Designing a minibinder against a RelE/ParE family toxin

The target is a RelE/ParE family toxin, or possibly one domain of it, from a type II toxin-antitoxin system of Cyclobacteriaceae. The site spans two helices, a strand and a loop, and mixes hydrophobic side chains with charged and polar ones.

Target sequence: MKYSLHFIEEARLDIKEAFQWYDSKLPELGNSFLDSLYKSLEVIERNPYQYQIQLRSIRKAVLKRFPYLVIFTIKGQRVIVLGVIHSSRNPTVWKKRT

Starting binder, 91 residues: PKEVLKAMVEFLKKNPKSPATKLLLMLYEDIDDDEIDEEIFSAIEFFINFVFKNFGKKVARSMLALLFSAAGDNEDVKDFLKKLKEEVDKQ

Backbone model:
């Protein structure tokens, strides 16, 4: 059983910025980032409850091959993506989005 | 701007479905009407850059032409598309 995914505006911006950053470094790296992110989101959709709660209702998934975290919460049958944040960033960046 | 976003989404649906393409569709297929006006410029830039890198300059120009038509009377969007067209033409 799949959940539906929803992205807040800040999360869409996070993804655009990461894509542009990696694309500027090597020709194929931006697409590799998006591919990895899509695959991670598929796993989250199938079983979002497998991820441990970090704070209140917020969960995080570690992106494969890239130093990024997918920050999300679950509301009913919706997974709400709050951010796609570089793992070195201060957690306050995504804590403000709740 | 809803017409422009819809045109971008429909354009990508006609192309080969890579995980990256599916991600872009996932991001914008279900965006709220209230968010479109604030985010449309960022979305256009993302889509055009993605199309240019994955499908080349000619396809990116075709997408820009489609978006100009979809923009209708929206001068702010048309001005932005003109800027992007100049950037694409330089490459």
């Amino acid at each position: 059983m799949k959940y539906s995914l929803h992205f807040i505006e800040e999360a869409r911006l996070d993804i655009k910025e990461a894509f542009q950053w990696y694309d500027s470094k090597l020709p194929e790296l931006g697409n590799s980032f998006l591919d990895s992110l899509y695959k991670s989101l598929e796993v989250i959709e199938r079983n979002p409850y497998q991820y441990q709660i970090q704070l209140r209702s917020i969960r995080k998934a570690v992106l494969k091959r890239f130093p990024y975290l997918v920050i999300f919460t679950i509301k009913g049958q919706r997974v709400i993506v709050l951010g796609v944040i570089h793992s070195s960033r201060n957690p306050t960046v995504w804590k403000k989005r709740t | 701007p809803k017409e422009v976003l819809k045109a971008m989404v429909e354009f990508l649906k006609k192309n080969p479905k890579s995980p990256a393409t599916k991600l872009l569709l996932m991001l914008y297929e279900d965006i709220d009407d209230d968010e479109i006006d604030e985010e449309i410029f960022s979305a256009i830039e993302f889509f055009i850059n993605f199309v240019f890198k994955n499908f080349g300059k000619k396809v990116a120009r075709s997408m820009l032409a489609l978006l100009f038509s979809a923009a209708g009377d929206n001068e702010d969007v048309k001005d932005f598309l003109k800027k992007l067209k100049e950037e694409v033409d330089k490459q």

All structures and binding outcomes here are computed predictions rather than measurements. Each mutant is made from, and compared with, the template, meaning the best design so far. Swaps are always in the binder.

1. What does Phe46Leu do? Result: Computed binding goes down. In binder helix 3, Phe46 rests against target Ile15, Lys16 and Phe19. The smaller leucine no longer reaches Ile15, probably leaving this patch underfilled. New hydrogen bonds from binder Asp30 to the target strand do not make up the difference.

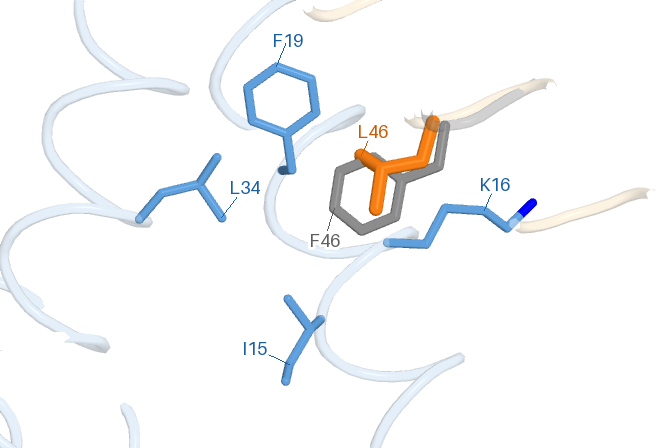
Phe46Leu, with the old side chain gray, the new one orange, and target Ile15, Lys16, Phe19 and Leu34 blue. Each close-up shows one of several predicted models, with close polar atoms joined by dashes; the text counts only contacts that most of the models share.

2. How does Asn54Asp fare? Result: The mutant is a poorer predicted binder. Either side chain hydrogen-bonds from helix 3 to target Asn31, though binder Met26 now loses touch with target Phe7. The added negative charge may be unwelcome, but the local contacts do not explain the decline.

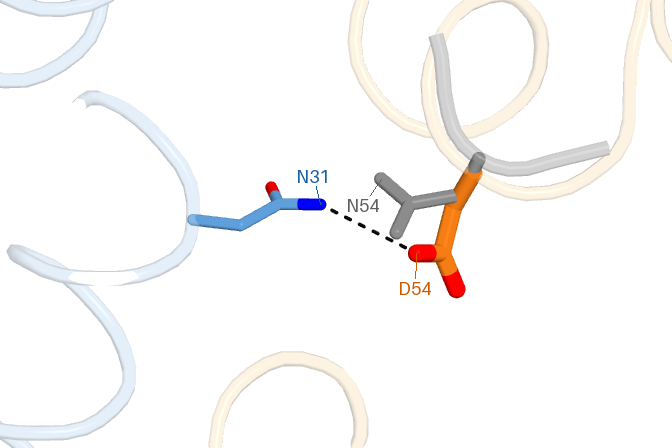
Asn54Asp beside target Asn31.

3. What follows from Lys22Phe/Asn49Val? Result: The pair is predicted to impair binding severely. In the template, Lys22 of helix 2 lies against target Tyr38, while Asn49 of helix 3 only grazes target Gln20. The mutant cannot be placed reliably on the target, and neither swap can be blamed alone.

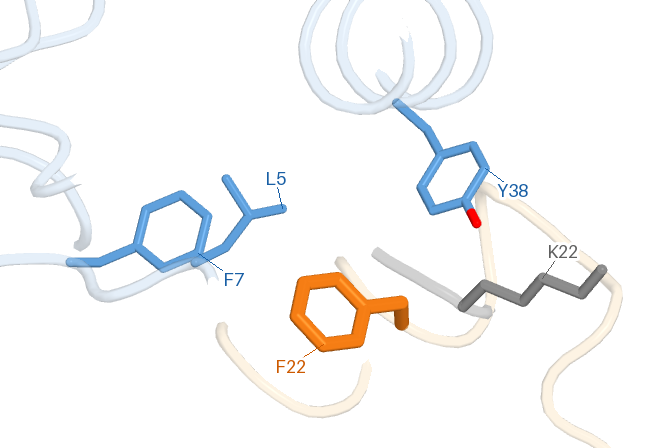
Lys22Phe with target Leu5, Phe7 and Tyr38.

4. What is the effect of Leu23Pro/Glu35Gln? Result: Computed binding falls steeply. In the template, Leu23 nestles among target Leu34, Leu37 and Tyr38, and Glu35 forms a salt bridge with target Arg12. No dependable complex emerges for the mutant. Proline may distort helix 2, and glutamine removes the bridge's negative charge, so either could contribute.

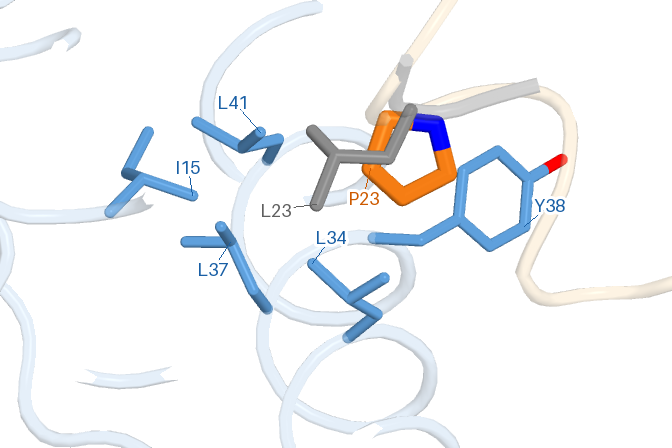
Leu23Pro among target Ile15, Leu34, Leu37, Tyr38 and Leu41.

5. How does Ser42Asn compare with the template? Result: It is a better predicted binder and becomes the template. Serine in helix 3 simply touches target Lys16; the longer asparagine keeps that contact and adds a hydrogen bond, a plausible source of the gain. Binder Asp30 also bonds to target His6 and the Phe7 backbone, although it does so in the poorer Phe46Leu mutant too.

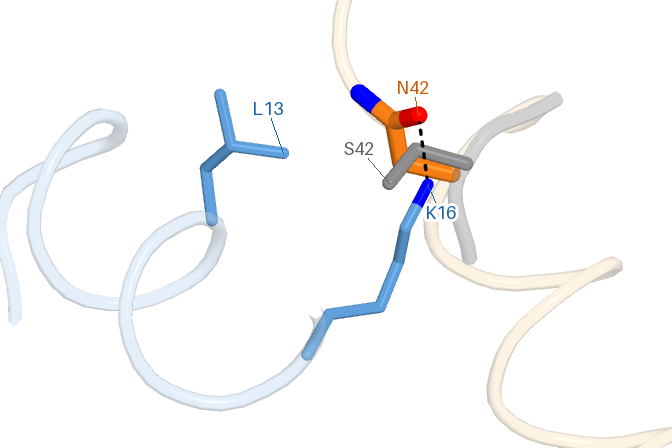
Ser42Asn next to target Leu13 and Lys16.

6. What happens with Leu23Gln/Phe46Tyr? Result: The mutant is far less likely to bind, by the model. Template residues Leu23 and Phe46 both cover hydrophobic surface, sharing target Leu34. Burying an amide or a hydroxyl there is probably costly, but the mutant's placement is uncertain and the two effects cannot be separated.

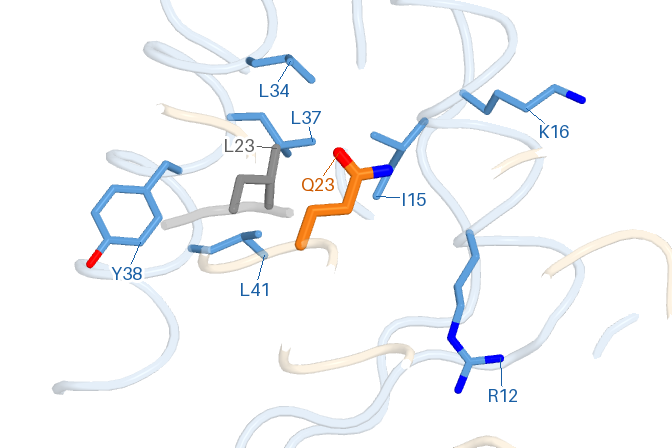
Leu23Gln laid onto the earlier design's pose, with target Arg12, Ile15, Lys16, Leu34, Leu37, Tyr38 and Leu41.

7. Where does Phe50His lead? Result: Computed binding drops sharply. Phe50 in helix 3 leans on target Leu34, whereas the smaller, more polar histidine finds no lasting partner. Binder Asp30 also loses part of its hold on the target strand. The position seems to need a hydrophobic side chain.

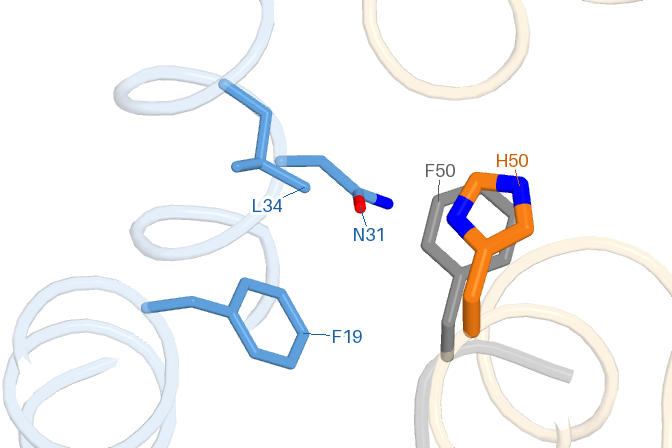
Phe50His near target Phe19, Asn31 and Leu34.

8. What does Asp30Ser/Glu35Pro do? Result: Predicted binding is about unchanged, and the template stays. Asp30, at the end of helix 2, contacts target His6 and Phe7 and, like binder Glu35, forms a salt bridge with target Arg12. Serine offers only a hydrogen bond to Arg12, and proline makes no persistent contact. New contacts, binder Leu27 with Arg12 and binder Asn42 with target Glu9, may compensate.

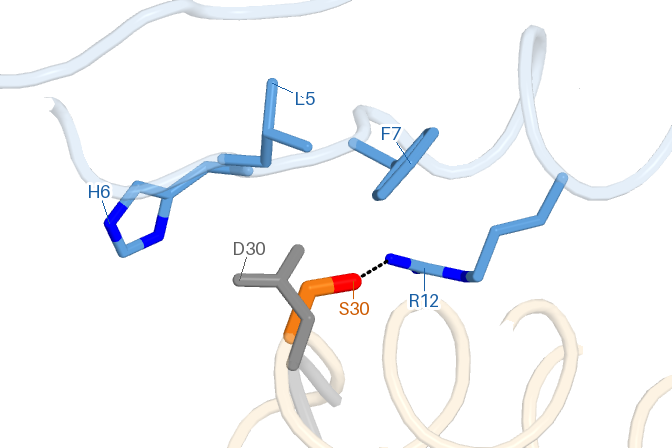
Asp30Ser with target Leu5, His6, Phe7 and Arg12.

9. How does Asp32Pro/Glu39Ser fare? Result: The pair is predicted to improve binding, and both swaps join Ser42Asn in the template. Glu39 in helix 3 pairs with target Arg12 but sits close to the like charge of target Glu9. Neutral serine hydrogen-bonds to both, and binder Glu38 no longer crowds Glu9. Reduced repulsion is a plausible cause. Binder position 32 has no stable target contact before or after, yet proline could stiffen its loop, so neither swap earns sole credit.

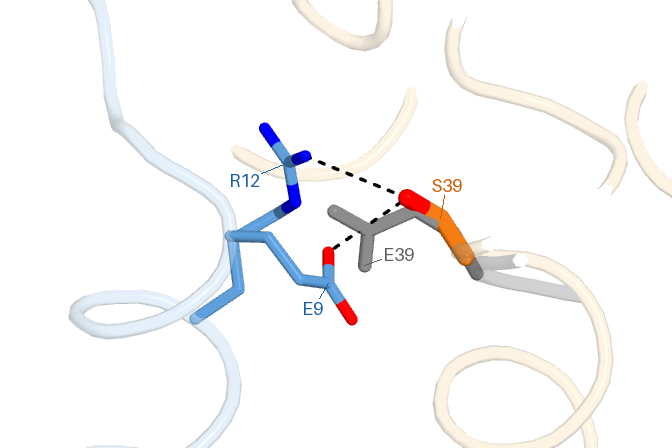
Glu39Ser beside target Glu9 and Arg12.

10. What comes of Leu23Trp/Lys53Met? Result: This is a much poorer predicted binder, with no trustworthy bound arrangement. Tryptophan may be too bulky for the space by target Leu34, Leu37 and Tyr38. Methionine cannot reproduce the salt bridge to target Asp23 made by binder Lys53, which also hydrogen-bonds to the backbone of target Pro27. Either change could be responsible.

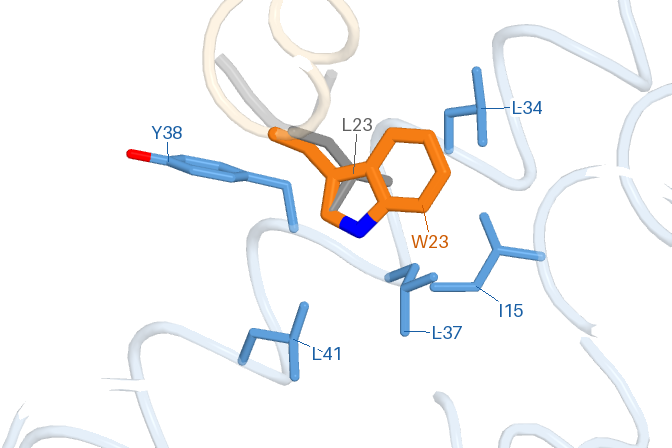
Leu23Trp laid onto the earlier design's pose, with target Ile15, Leu34, Leu37, Tyr38 and Leu41.

11. What happens with Leu23Phe/Glu35Phe? Result: Computed binding goes down a long way. Binder Phe23 keeps leucine's partners and also reaches target Ile15 and Leu41, but binder Leu27 loses Ile15, and position 35 gives up its salt bridge to target Arg12. That bridge also disappears in mutant 8 without net harm, so crowding at position 23 or an exposed ring at 35 may matter more. Extra contacts need not mean a better fit.

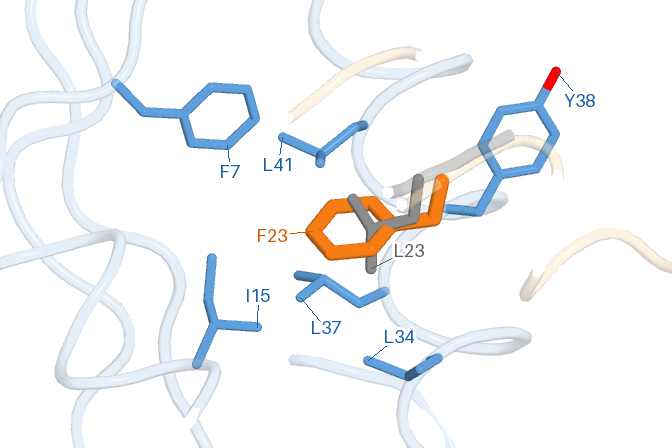
Leu23Phe among target Phe7, Ile15, Leu34, Leu37, Tyr38 and Leu41.

12. What is the effect of Met26Phe? Result: The swap is predicted to impair binding. From helix 2, both side chains meet target Leu5, Phe7 and Tyr38, so the contacts leave the loss unexplained. Flexible methionine may follow this surface better than a rigid ring.

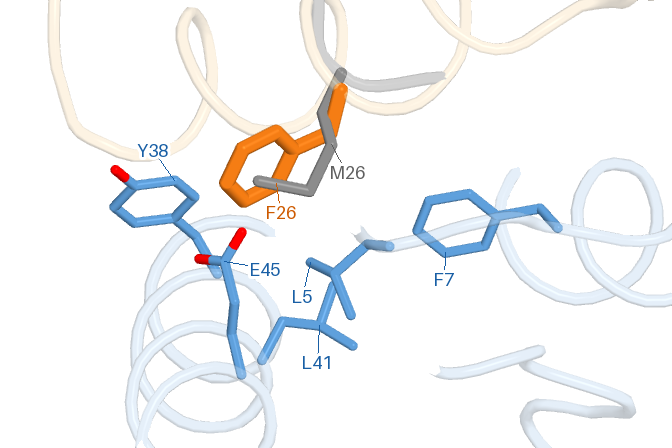
Met26Phe with target Leu5, Phe7, Tyr38, Leu41 and Glu45.

13. How does Met26Lys/Phe46Leu compare with the template? Result: It is less likely to bind, by the model. Binder Lys26 gains a salt bridge to target Glu45 but loses target Phe7, while binder Leu46 lets go of target Ile15 and Leu34. Thinner hydrophobic packing probably outweighs the new polar contacts. Since Phe46Leu is unfavorable alone in mutant 1, the lysine's own effect is unclear.

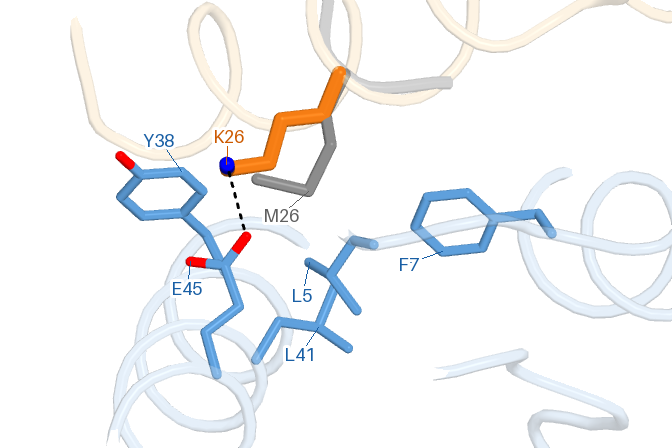
Met26Lys with target Leu5, Phe7, Tyr38, Leu41 and Glu45.

14. Where does Leu24Phe lead? Result: Computed binding declines. This helix 2 position only brushes target Leu34 with either side chain. Nearby, binder Met26 trades target Phe7 for Leu41, and binder Asp30 loses target His6, suggesting that the larger ring disturbs the interface indirectly.

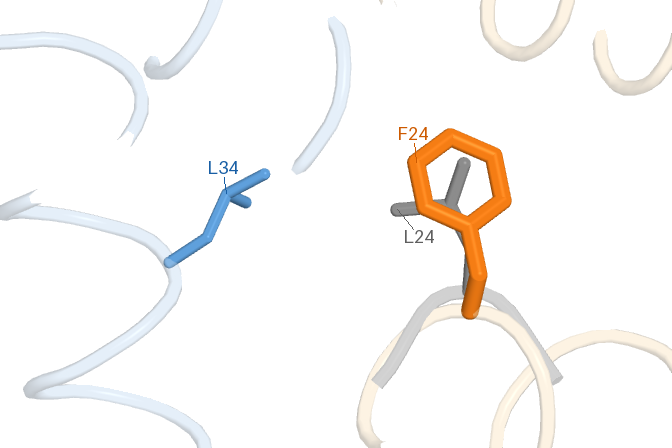
Leu24Phe near target Leu34.

15. What follows from Ile31Trp/Phe46Gln? Result: The model finds binding far less likely and settles on no convincing complex. In the template, loop residue Ile31 lies against target Arg12, and Phe46 spans target Ile15, Lys16, Phe19 and Leu34. Polar glutamine probably suits that patch badly, though the bulky tryptophan may share the blame.

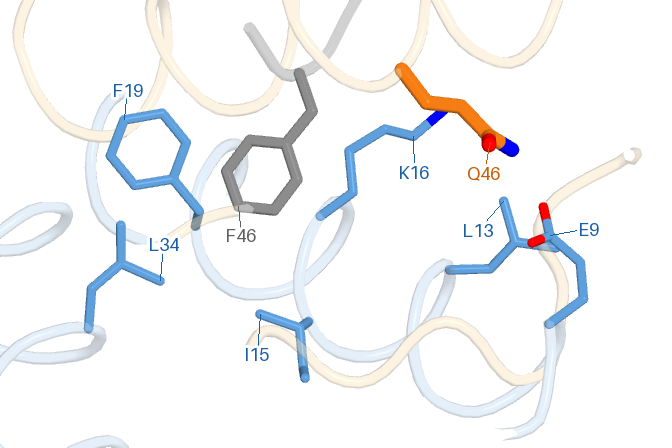
Phe46Gln laid onto the earlier design's pose, with target Glu9, Leu13, Ile15, Lys16, Phe19 and Leu34.

16. What does Pro19Arg do? Result: Computed binding holds roughly level, and the swap is not kept. Like proline, arginine in helix 2 touches target Asp35 and Tyr38. It also reaches target Lys39, where added packing and repulsion between positive charges may cancel.

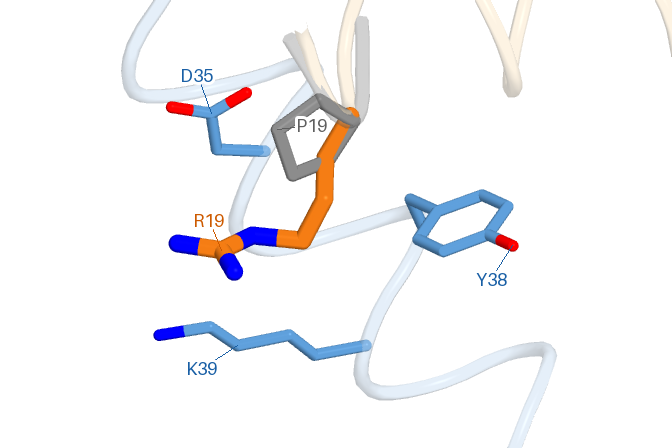
Pro19Arg beside target Asp35, Tyr38 and Lys39.

17. How does Lys22Gln fare? Result: The mutant is a far poorer predicted binder. Template Lys22 lies along target Tyr38; with glutamine, the binder sits differently and this residue merely skims target Leu5 and Phe7. Lysine's long, positively charged side chain may help position helix 2 against the aromatic ring, which would also fit mutant 3.

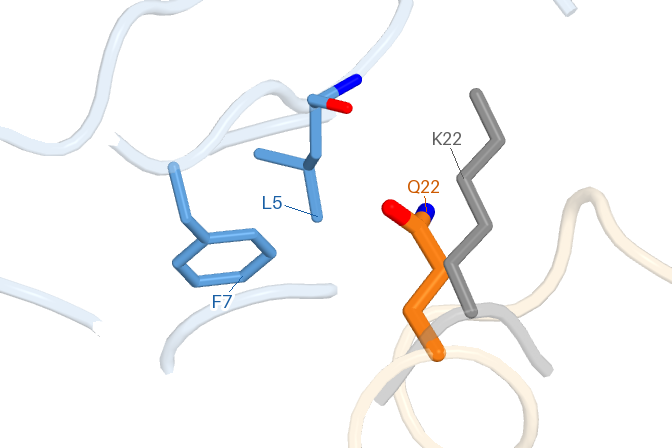
Lys22Gln, with the old binder laid onto the new pose, near target Leu5 and Phe7.

The best design overall is mutant 9, which carries Asp32Pro/Glu39Ser/Ser42Asn and is a far better predicted binder than the start, with a confidently modelled interface.

Final sequence: PKEVLKAMVEFLKKNPKSPATKLLLMLYEDIPDDEIDESIFNAIEFFINFVFKNFGKKVARSMLALLFSAAGDNEDVKDFLKKLKEEVDKQ

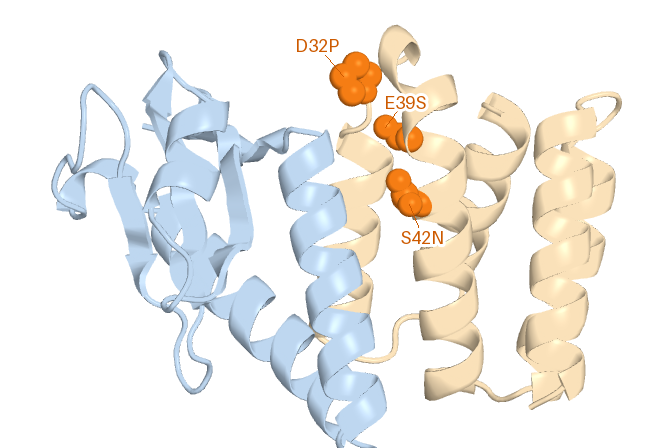
The final complex, with the target pale blue, the binder pale orange and side chains that differ from the start as orange spheres.

For this target, the predictions favor a closely fitted hydrophobic center. Binder Leu23 meets target Leu34, Leu37 and Tyr38; binder Met26 and Leu27 cover target Phe7; and binder Phe46 and Phe50 lie over target Phe19 and Leu34. Around that center, they favor lysine at binder position 22 against target Tyr38, and neutral hydrogen-bonding side chains: Asn42 for target Lys16, Asn54 for target Asn31, and Ser39, tested only with Pro32, for target Glu9 and Arg12. Binder Lys53 pairs with target Asp23, though its contribution is never isolated. Binder positions 19, 30 and 35 appear more forgiving.

The predictions argue against shrinking Phe46, making Phe50 polar, placing phenylalanine at binder position 24 or 26, adding an acid at 54, or replacing Lys22. Every mutant that alters binder Leu23 fares much worse, always alongside another swap, so leucine remains the best-supported choice there.